Student: Which surface of the target does this nanobody cover?

Tutor: The target is a DUF3168 domain-containing protein. The binder lies across one face of a helix, the neighbouring strands and loops, and the N-terminal tail.

Student: Here are the starting sequences, numbered straight along each chain rather than by an antibody scheme.

Target: MNPTVPTIAECRAELQETLVWLLGDVYHDSLVDVRAYPPQTIQPASAWIELVGVEAGDNQDLPYGQARATWRVTITARPGMAIADATSMLDRVTQTALGLDVGGITVGEYTAISSDSLAAPLPATRITIRTIITRKAKK

Binder: QVQLAESGGGLVQPGGSLRLSCSASGGPFLFMTNGWYRQAPGKQRELVASIITLGSPKTNYADSVKGRFTISRDNVEKRVYLEMNNLKPEDTAVYYCNAKYGKRDYWGQGTQVTVSS

A model of the two together, with the target as the first chain:
């Protein structure tokens, strides 16, 4: 029995659910806003998902009917945190993602997020996730 | 919250085939590693097969089942399968579905497979 693979939309939904689990392990009772798409405003610590590339299968690693999607997840500190506290929280996110032991994950791209809703750039880290999706449209 | 349920076990003659299924719910299936384990009476539970499908798919099999058993995973229906061919009496055991998320292990309640004349 050959396995089925999700569409882009199905995978995005699953990634959002997974981020809730991942960040729940890190943030516990702290507020974190987990979005399937980049938010317009950032008020609490936030995480969101972006599709940044798709590579079609070449019948070596993946069959022609499948593709590898590359996702970028951005996770910010809460606005207003001291830099040391923000960095410590983002390090915990990075360490937790490393512990998943599933392959296809790259962590540790630290950056700063600027937005009209922010008084200053906000510390953030990024996780790159590679998943397998279908090339076929569903009807 | 994570729940695993096995099905597909039964009685089969030597040389026969069975397909076990495990449904998964209540967890981040995409980031789980899946496995099938078995335990015969009086023996310790042993790994039969495992699968990771994030990124490039990777499978692993116990030496005693290589070439006869195939593990697979349906990421849409959130099911894990074990296709068992050319079954032998020594394959008789309770088969357990496993899912691992980080350091957490989740188990089904098991399904009996009996290979006998």
């Amino acid at each position: 029995m050959n396995p089925t693979v999700p569409t882009i939309a199905e995978c995005r939904a699953e990634l959002q659910e997974t981020l809730v689990w991942l960040l729940g392990d890190v943030y516990h009772d702290s507020l974190v806003d987990v979005r399937a798409y980049p938010p317009q405003t950032i008020q609490p610590a936030s995480a969101w998902i972006e599709l940044v590339g798709v590579e079609a299968g070449d019948n070596q690693d993946l069959p022609y009917g499948q593709a590898r999607a590359t996702w970028r997840v951005t996770i910010t500190a809460r606005p207003g945190m001291a830099i040391a506290d923000a960095t410590s929280m983002l390090d915990r996110v990075t360490q937790t993602a490393l512990g998943l032991d599933v392959g296809g994950i790259t962590v540790g791209e630290y950056t700063a997020i600027s937005s009209d809703s922010l008084a200053a750039p906000l510390p953030a880290t990024r996780i790159t996730i590679r998943t397998i999706i279908t090339r076929k449209a569903k009807k | 919250q994570v729940q695993l349920a096995e099905s597909g076990g039964g009685l089969v003659q030597p040389g026969g085939s069975l397909r076990l299924s495990c449904s998964a719910s209540g967890g981040p299936f995409l980031f789980m590693t899946n496995g099938w384990y078995r335990q015969a009476p009086g023996k310790q539970r042993e790994l039969v097969a495992s699968i990771i499908t994030l990124g490039s798919p990777k499978t692993n099999y116990a030496d005693s089942v290589k070439g006869r058993f195939t593990i697979s995973r349906d990421n849409v229906e959130k099911r894990v399968y074990l296709e068992m061919n050319n079954l032998k009496p020594e394959d008789t055991a309770v088969y357990y579905c496993n899912a691992k998320y980080g350091k957490r292990d989740y188990w089904g309640q098991g399904t009996q497979v009996t290979v006998s004349s």

Tutor: Every structure and binding outcome we discuss is computed, not measured. Each step edits the best design so far, which we call the working design.

Student: Could G27R give the binder a tighter hold on the target?

Tutor: No, the predicted hold is far looser. Gly27, in the binder's CDR1 loop, only grazes target Trp21, and the arginine variant cannot be placed reliably. The loop may need glycine's small size or backbone freedom.

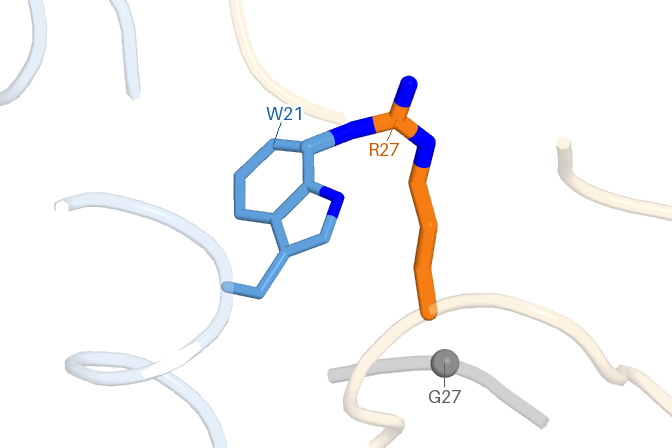
G27R beside target Trp21, with the old residue gray, the new one orange and the target blue. The close-ups each come from a single predicted structure, whose polar contacts are dashed; the discussion ignores those that don't recur across predictions.

Student: What is the expected effect of L54Q?

Tutor: It is expected to diminish binding. Leu54 in CDR2 rests against target Val102, Ile105 and Thr131, whereas glutamine yields no dependable complex. A polar amide probably suits this largely greasy patch poorly.

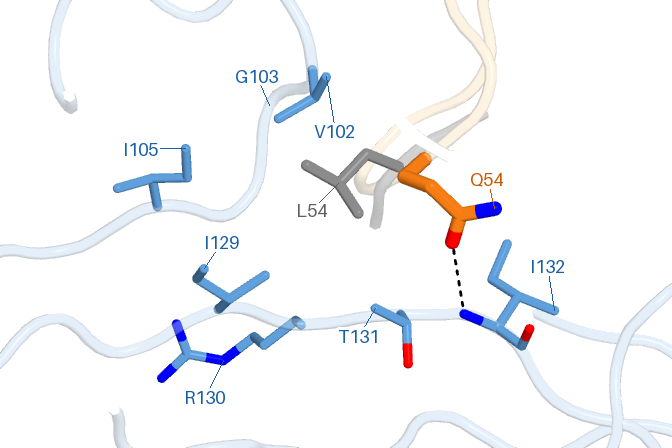
L54Q with target Val102, Ile105, Ile129 and Thr131.

Student: Is binding preserved with S56T?

Tutor: Yes, essentially preserved in the prediction. Both side chains offer a hydroxyl at this CDR2 position, and both hydrogen-bond to target Arg68. A few contacts shift elsewhere, and the working design keeps serine.

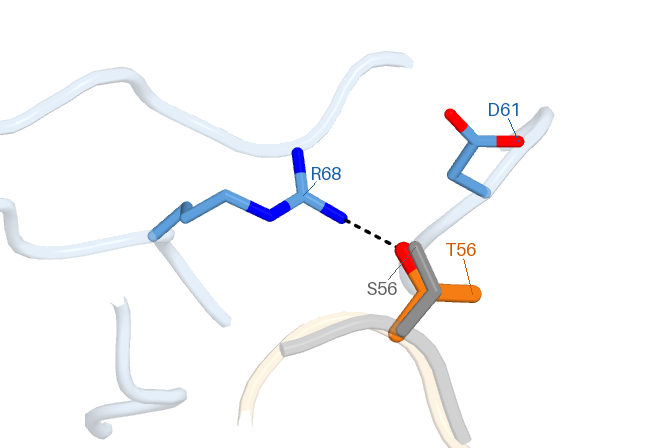
S56T with target Asp61 and Arg68.

Student: Which binds more tightly, the Y101S variant or the working design?

Tutor: The working design is predicted to. Its CDR3 Tyr101 lies against target Trp21 and Leu100, while serine hardly reaches Leu100. Binder Thr33 gains a hydrogen bond to the backbone of target Asp101, but other contacts go. Losing the ring likely leaves hydrophobic surface uncovered.

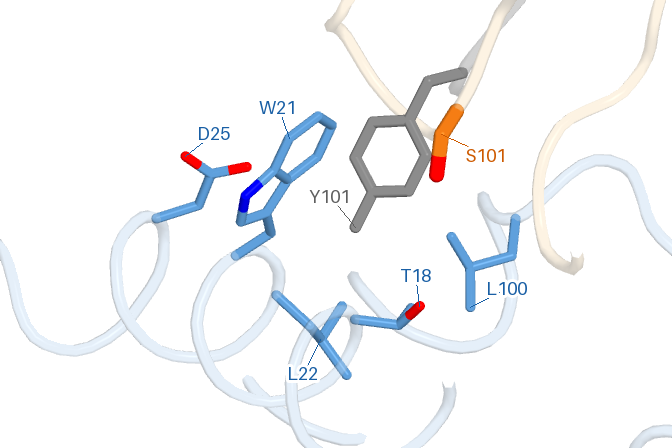
Y101S with target Thr18, Trp21, Leu22 and Leu100.

Student: Could G27W tighten the hold?

Tutor: No, the modelled hold is much looser. Glycine's light touch on target Trp21 gives way to an uncertain placement. Since charged and aromatic replacements fare alike, size or backbone shape seems the likelier problem.

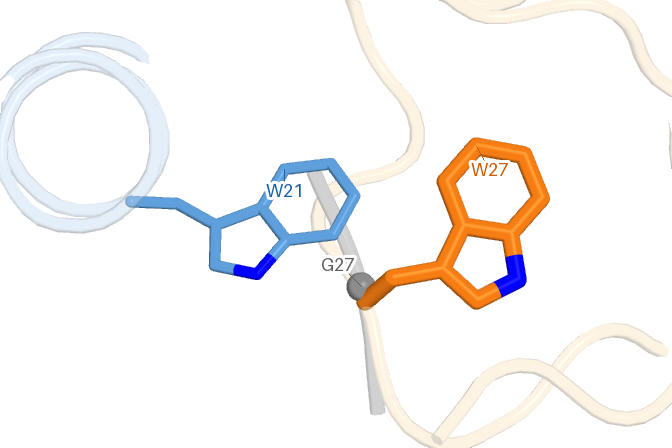
G27W beside target Trp21.

Student: What should we expect from G55A?

Tutor: It is expected to enhance binding, so it joins the working design. Gly55 in CDR2 makes a backbone-to-backbone hydrogen bond with target Arg130. Alanine instead leans on Arg130, and its backbone bonds to target Arg68. Binder Leu54 also gains a backbone bond with target Ile132, though it and Leu30 leave target Thr131. The methyl may settle the loop into a better fit along the strand.

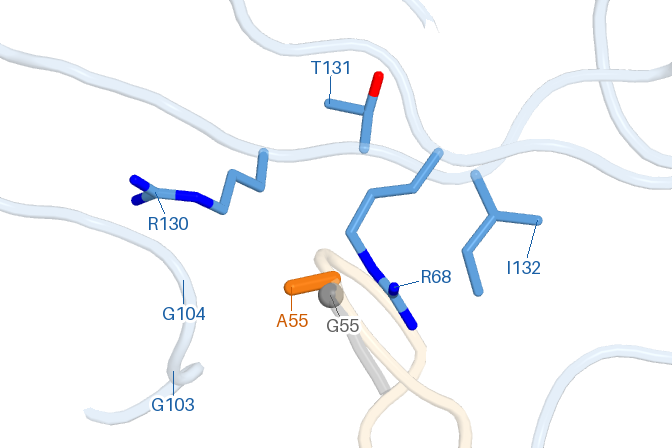
G55A with target Arg68, Arg130, Thr131 and Ile132.

Student: Does Y101F preserve binding?

Tutor: Yes, predicted binding is about the same, and tyrosine stays. In the current working design, Tyr101 contacts target Leu100; phenylalanine meets Thr18 and Trp21 too, with gains and losses elsewhere. Alongside the serine step, this suggests that the ring matters more than the hydroxyl.

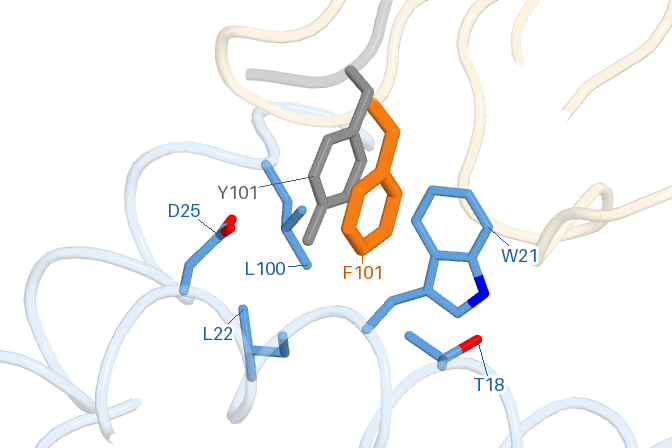
Y101F with target Thr18, Trp21 and Leu100.

Student: Between the L54R variant and the working design, which holds more tightly?

Tutor: The working design, by a wide computed margin. Its Leu54 sits among target Val102, Ile105 and Ile129 and pairs backbones with Ile132. Arginine gives no trustworthy arrangement. Burying a charge here plausibly costs even more than burying glutamine's amide.

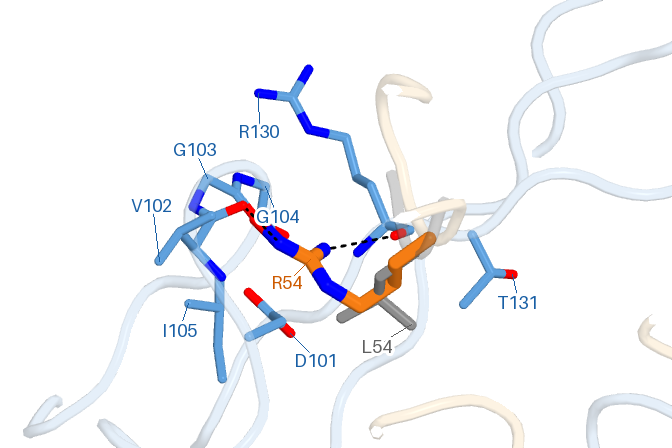
L54R with target Asp101, Val102, Ile105 and Arg130.

Student: Could P57F give a firmer grip?

Tutor: No, the predicted grip stays similar, so the edit is left out. Pro57 in CDR2 skims target Asp61, Leu62 and Ile132. Phenylalanine presses on Pro3, Leu62, Gln66 and Ile132, but binder Ser56 loses its hydrogen bond to target Arg68. Broader contact need not mean a better design.

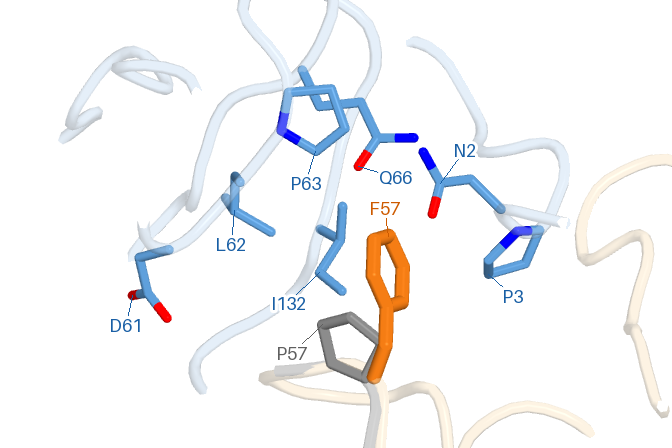
P57F with target Pro3, Leu62, Gln66 and Ile132.

Student: How is P28A expected to affect binding?

Tutor: It is expected to diminish binding sharply. Pro28 in CDR1 nestles against Thr18 and Trp21 on the target helix, and with alanine no convincing complex emerges. Proline's ring may supply both a compact packing surface and a rigid backbone.

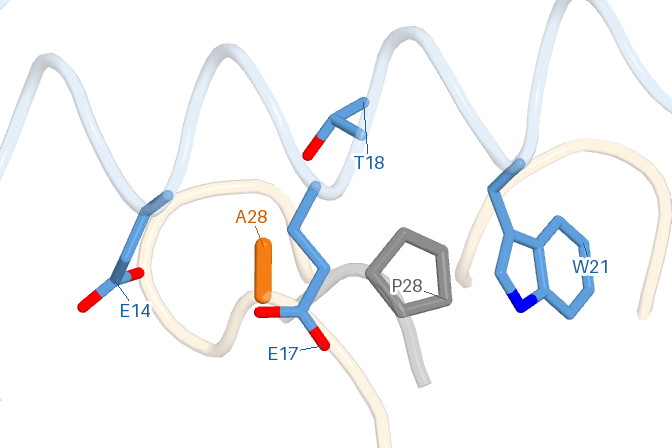
P28A with target Glu14, Glu17, Thr18 and Trp21.

Student: Is binding maintained with M32L?

Tutor: No, it is greatly reduced in the prediction. Met32 in CDR1 only brushes target Val102, and leucine makes no lasting contact. Binder Leu54 loses target Ile129, and Ser56 loses target Arg68. Methionine might support the loops from behind, but the contacts don't explain so large a drop.

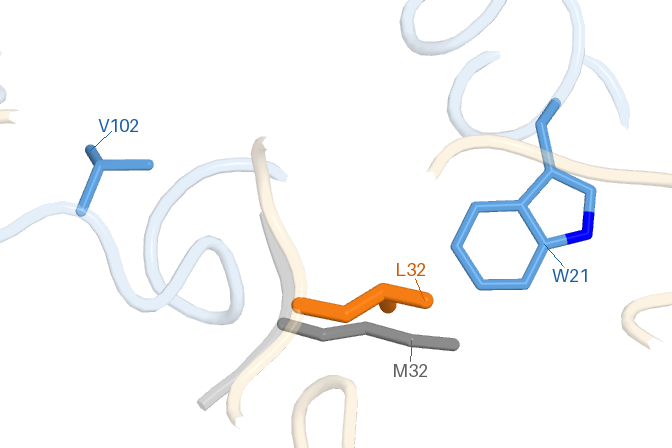
M32L with target Trp21 and Val102.

Student: Compare F29L with the working design: which binds better?

Tutor: The working design is predicted to bind far better. Its CDR1 Phe29 scarcely meets target Glu14, while the leucine's backbone hydrogen-bonds to it. Some packing appears elsewhere, but binder Phe31 loses target Ile105, and Asn75 loses its backbone bond with target Thr4. Perhaps the ring shapes CDR1; its own target contact doesn't account for the result.

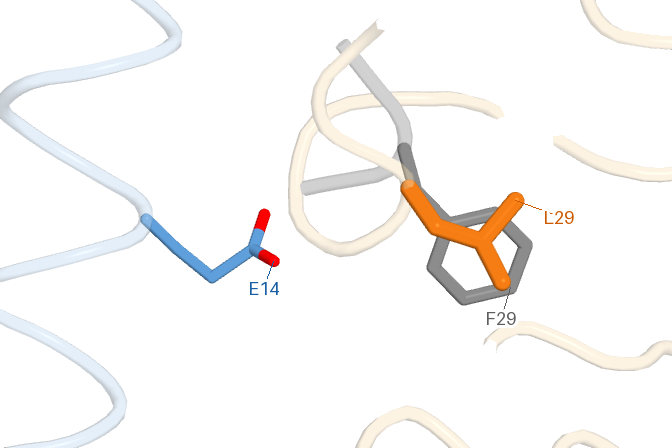
F29L beside target Glu14.

Student: Could P28D strengthen the hold?

Tutor: No, the computed hold is far weaker. Proline fits against target Thr18 and Trp21, whereas the aspartate variant has no reliable placement. Besides removing the ring, it may bring a negative charge too near target Glu14 and Glu17.

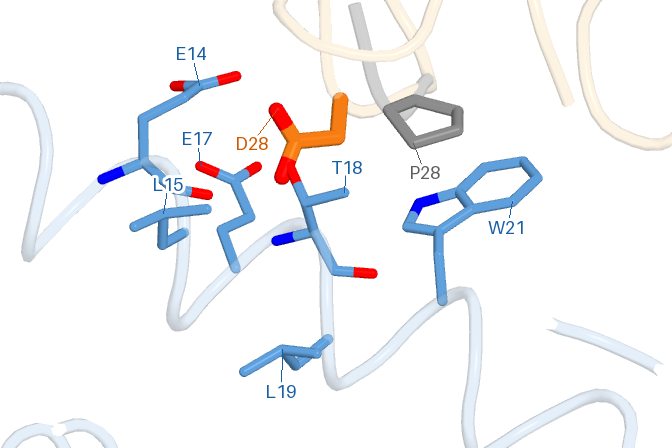
P28D laid onto the earlier design's pose, with target Glu14, Glu17, Thr18 and Trp21.

Student: What effect is expected from P57V?

Tutor: It is expected to enhance binding, and it is carried forward. Proline's faint contacts with target Asp61, Leu62 and Ile132 give way to valine packing against Pro3. Framework Ser72 also reaches target Met1, while Ser56 loses its bond to target Arg68. Phenylalanine reaches Pro3 without benefit, so valine's smaller, branched shape may seat the target's tail better.

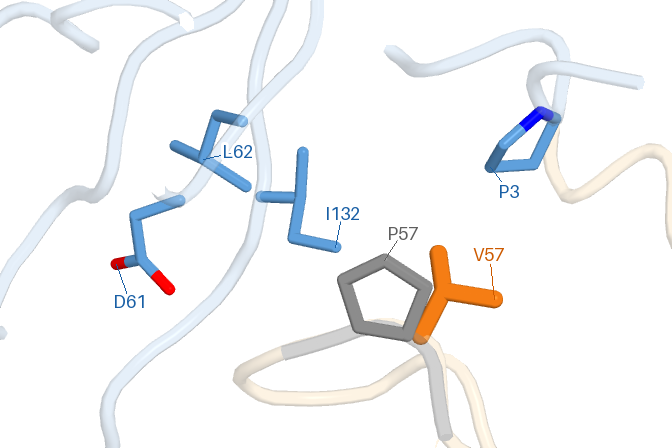
P57V with target Pro3, Asp61, Leu62 and Ile132.

Student: Is binding preserved in the A55W variant?

Tutor: No, predicted binding falls steeply. Tryptophan keeps alanine's backbone bond to target Arg68 and its contact with Arg130, and adds packing against Arg68 and Gly104. Binder Ser72, however, loses target Met1. The bulk may strain the loop or shift the binder, though the contacts leave this unclear.

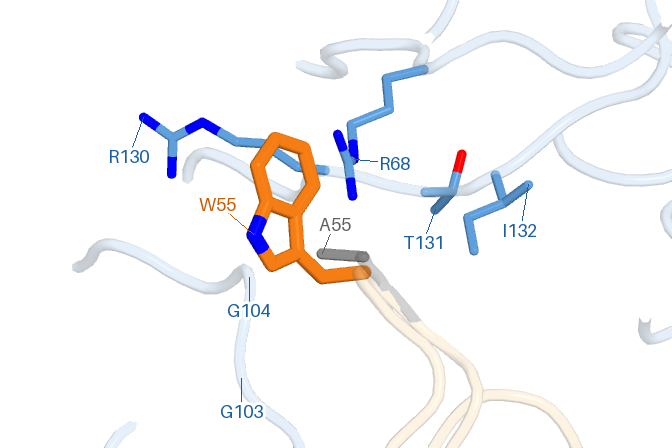
A55W with target Arg68, Gly104 and Arg130.

Student: Which is the tighter binder, the P28V variant or the working design?

Tutor: The working design, by a large predicted margin. Valine touches target Thr18 and Trp21 as proline does, and adds Glu17. Lost contacts therefore don't explain the drop, which hints that proline's backbone constraint matters.

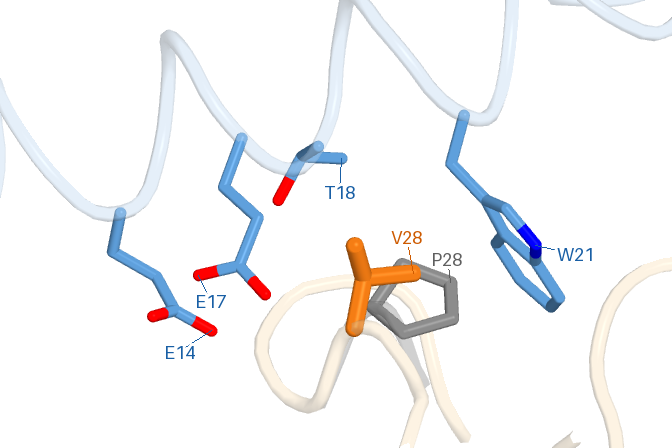
P28V with target Glu17, Thr18 and Trp21.

Student: Could P28F make the hold tighter?

Tutor: No, it is modelled as much looser. Phenylalanine keeps proline's contact with target Trp21 but loses Thr18, and binder Val2 comes away from Trp21. Small, acidic, branched and aromatic replacements all fare badly, again suggesting a need for proline's geometry.

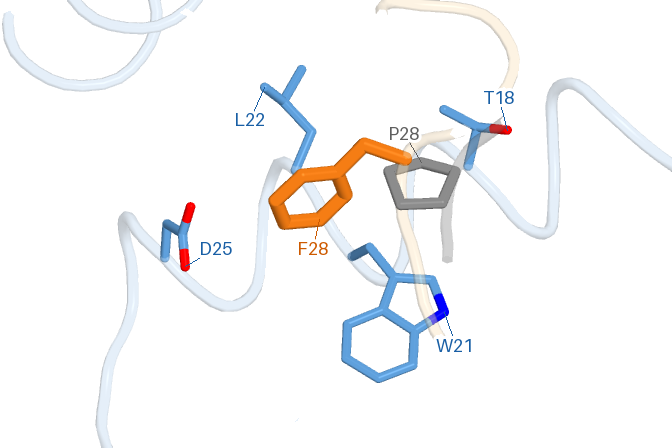
P28F with target Thr18, Trp21, Leu22 and Asp25.

Student: Which design comes out best overall?

Tutor: The one carrying G55A+P57V. It is predicted to bind far better than the start, with moderate confidence in the modelled interface.

Its sequence is: QVQLAESGGGLVQPGGSLRLSCSASGGPFLFMTNGWYRQAPGKQRELVASIITLASVKTNYADSVKGRFTISRDNVEKRVYLEMNNLKPEDTAVYYCNAKYGKRDYWGQGTQVTVSS

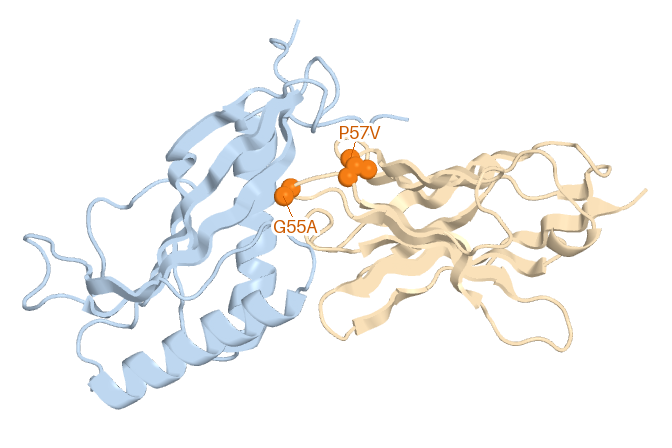
The whole final complex, with the target pale blue, the binder pale orange and the G55A+P57V side chains as orange spheres.

Student: So what does this target want from a binder?

Tutor: The predictions favor hydrophobic cover for the helix and the patch beside it. That means binder Pro28 against target Thr18 and Trp21, an aromatic ring at 101 against Trp21 and Leu100, and a nonpolar leucine at 54 against Ile105 and Ile129. In CDR2 they also favor modest side chains: alanine at 55 by target Arg130, valine at 57 by target Pro3, and either serine or threonine at 56.

Other modelled contacts are untested by edits. Binder Phe31 sits among target Leu15, Thr18, Leu100 and Ile129, and framework Asp74 to Val76 follow the target's tail. Binder Lys78 and Arg104 form salt bridges with target Glu14 and Asp25, respectively.

The predictions disfavor bulk at binder positions 27 and 55, polarity or charge at 54, removing the ring at 101, and replacing Pro28. They also favor keeping Phe29 and Met32, which seem to matter even though they hardly touch the target.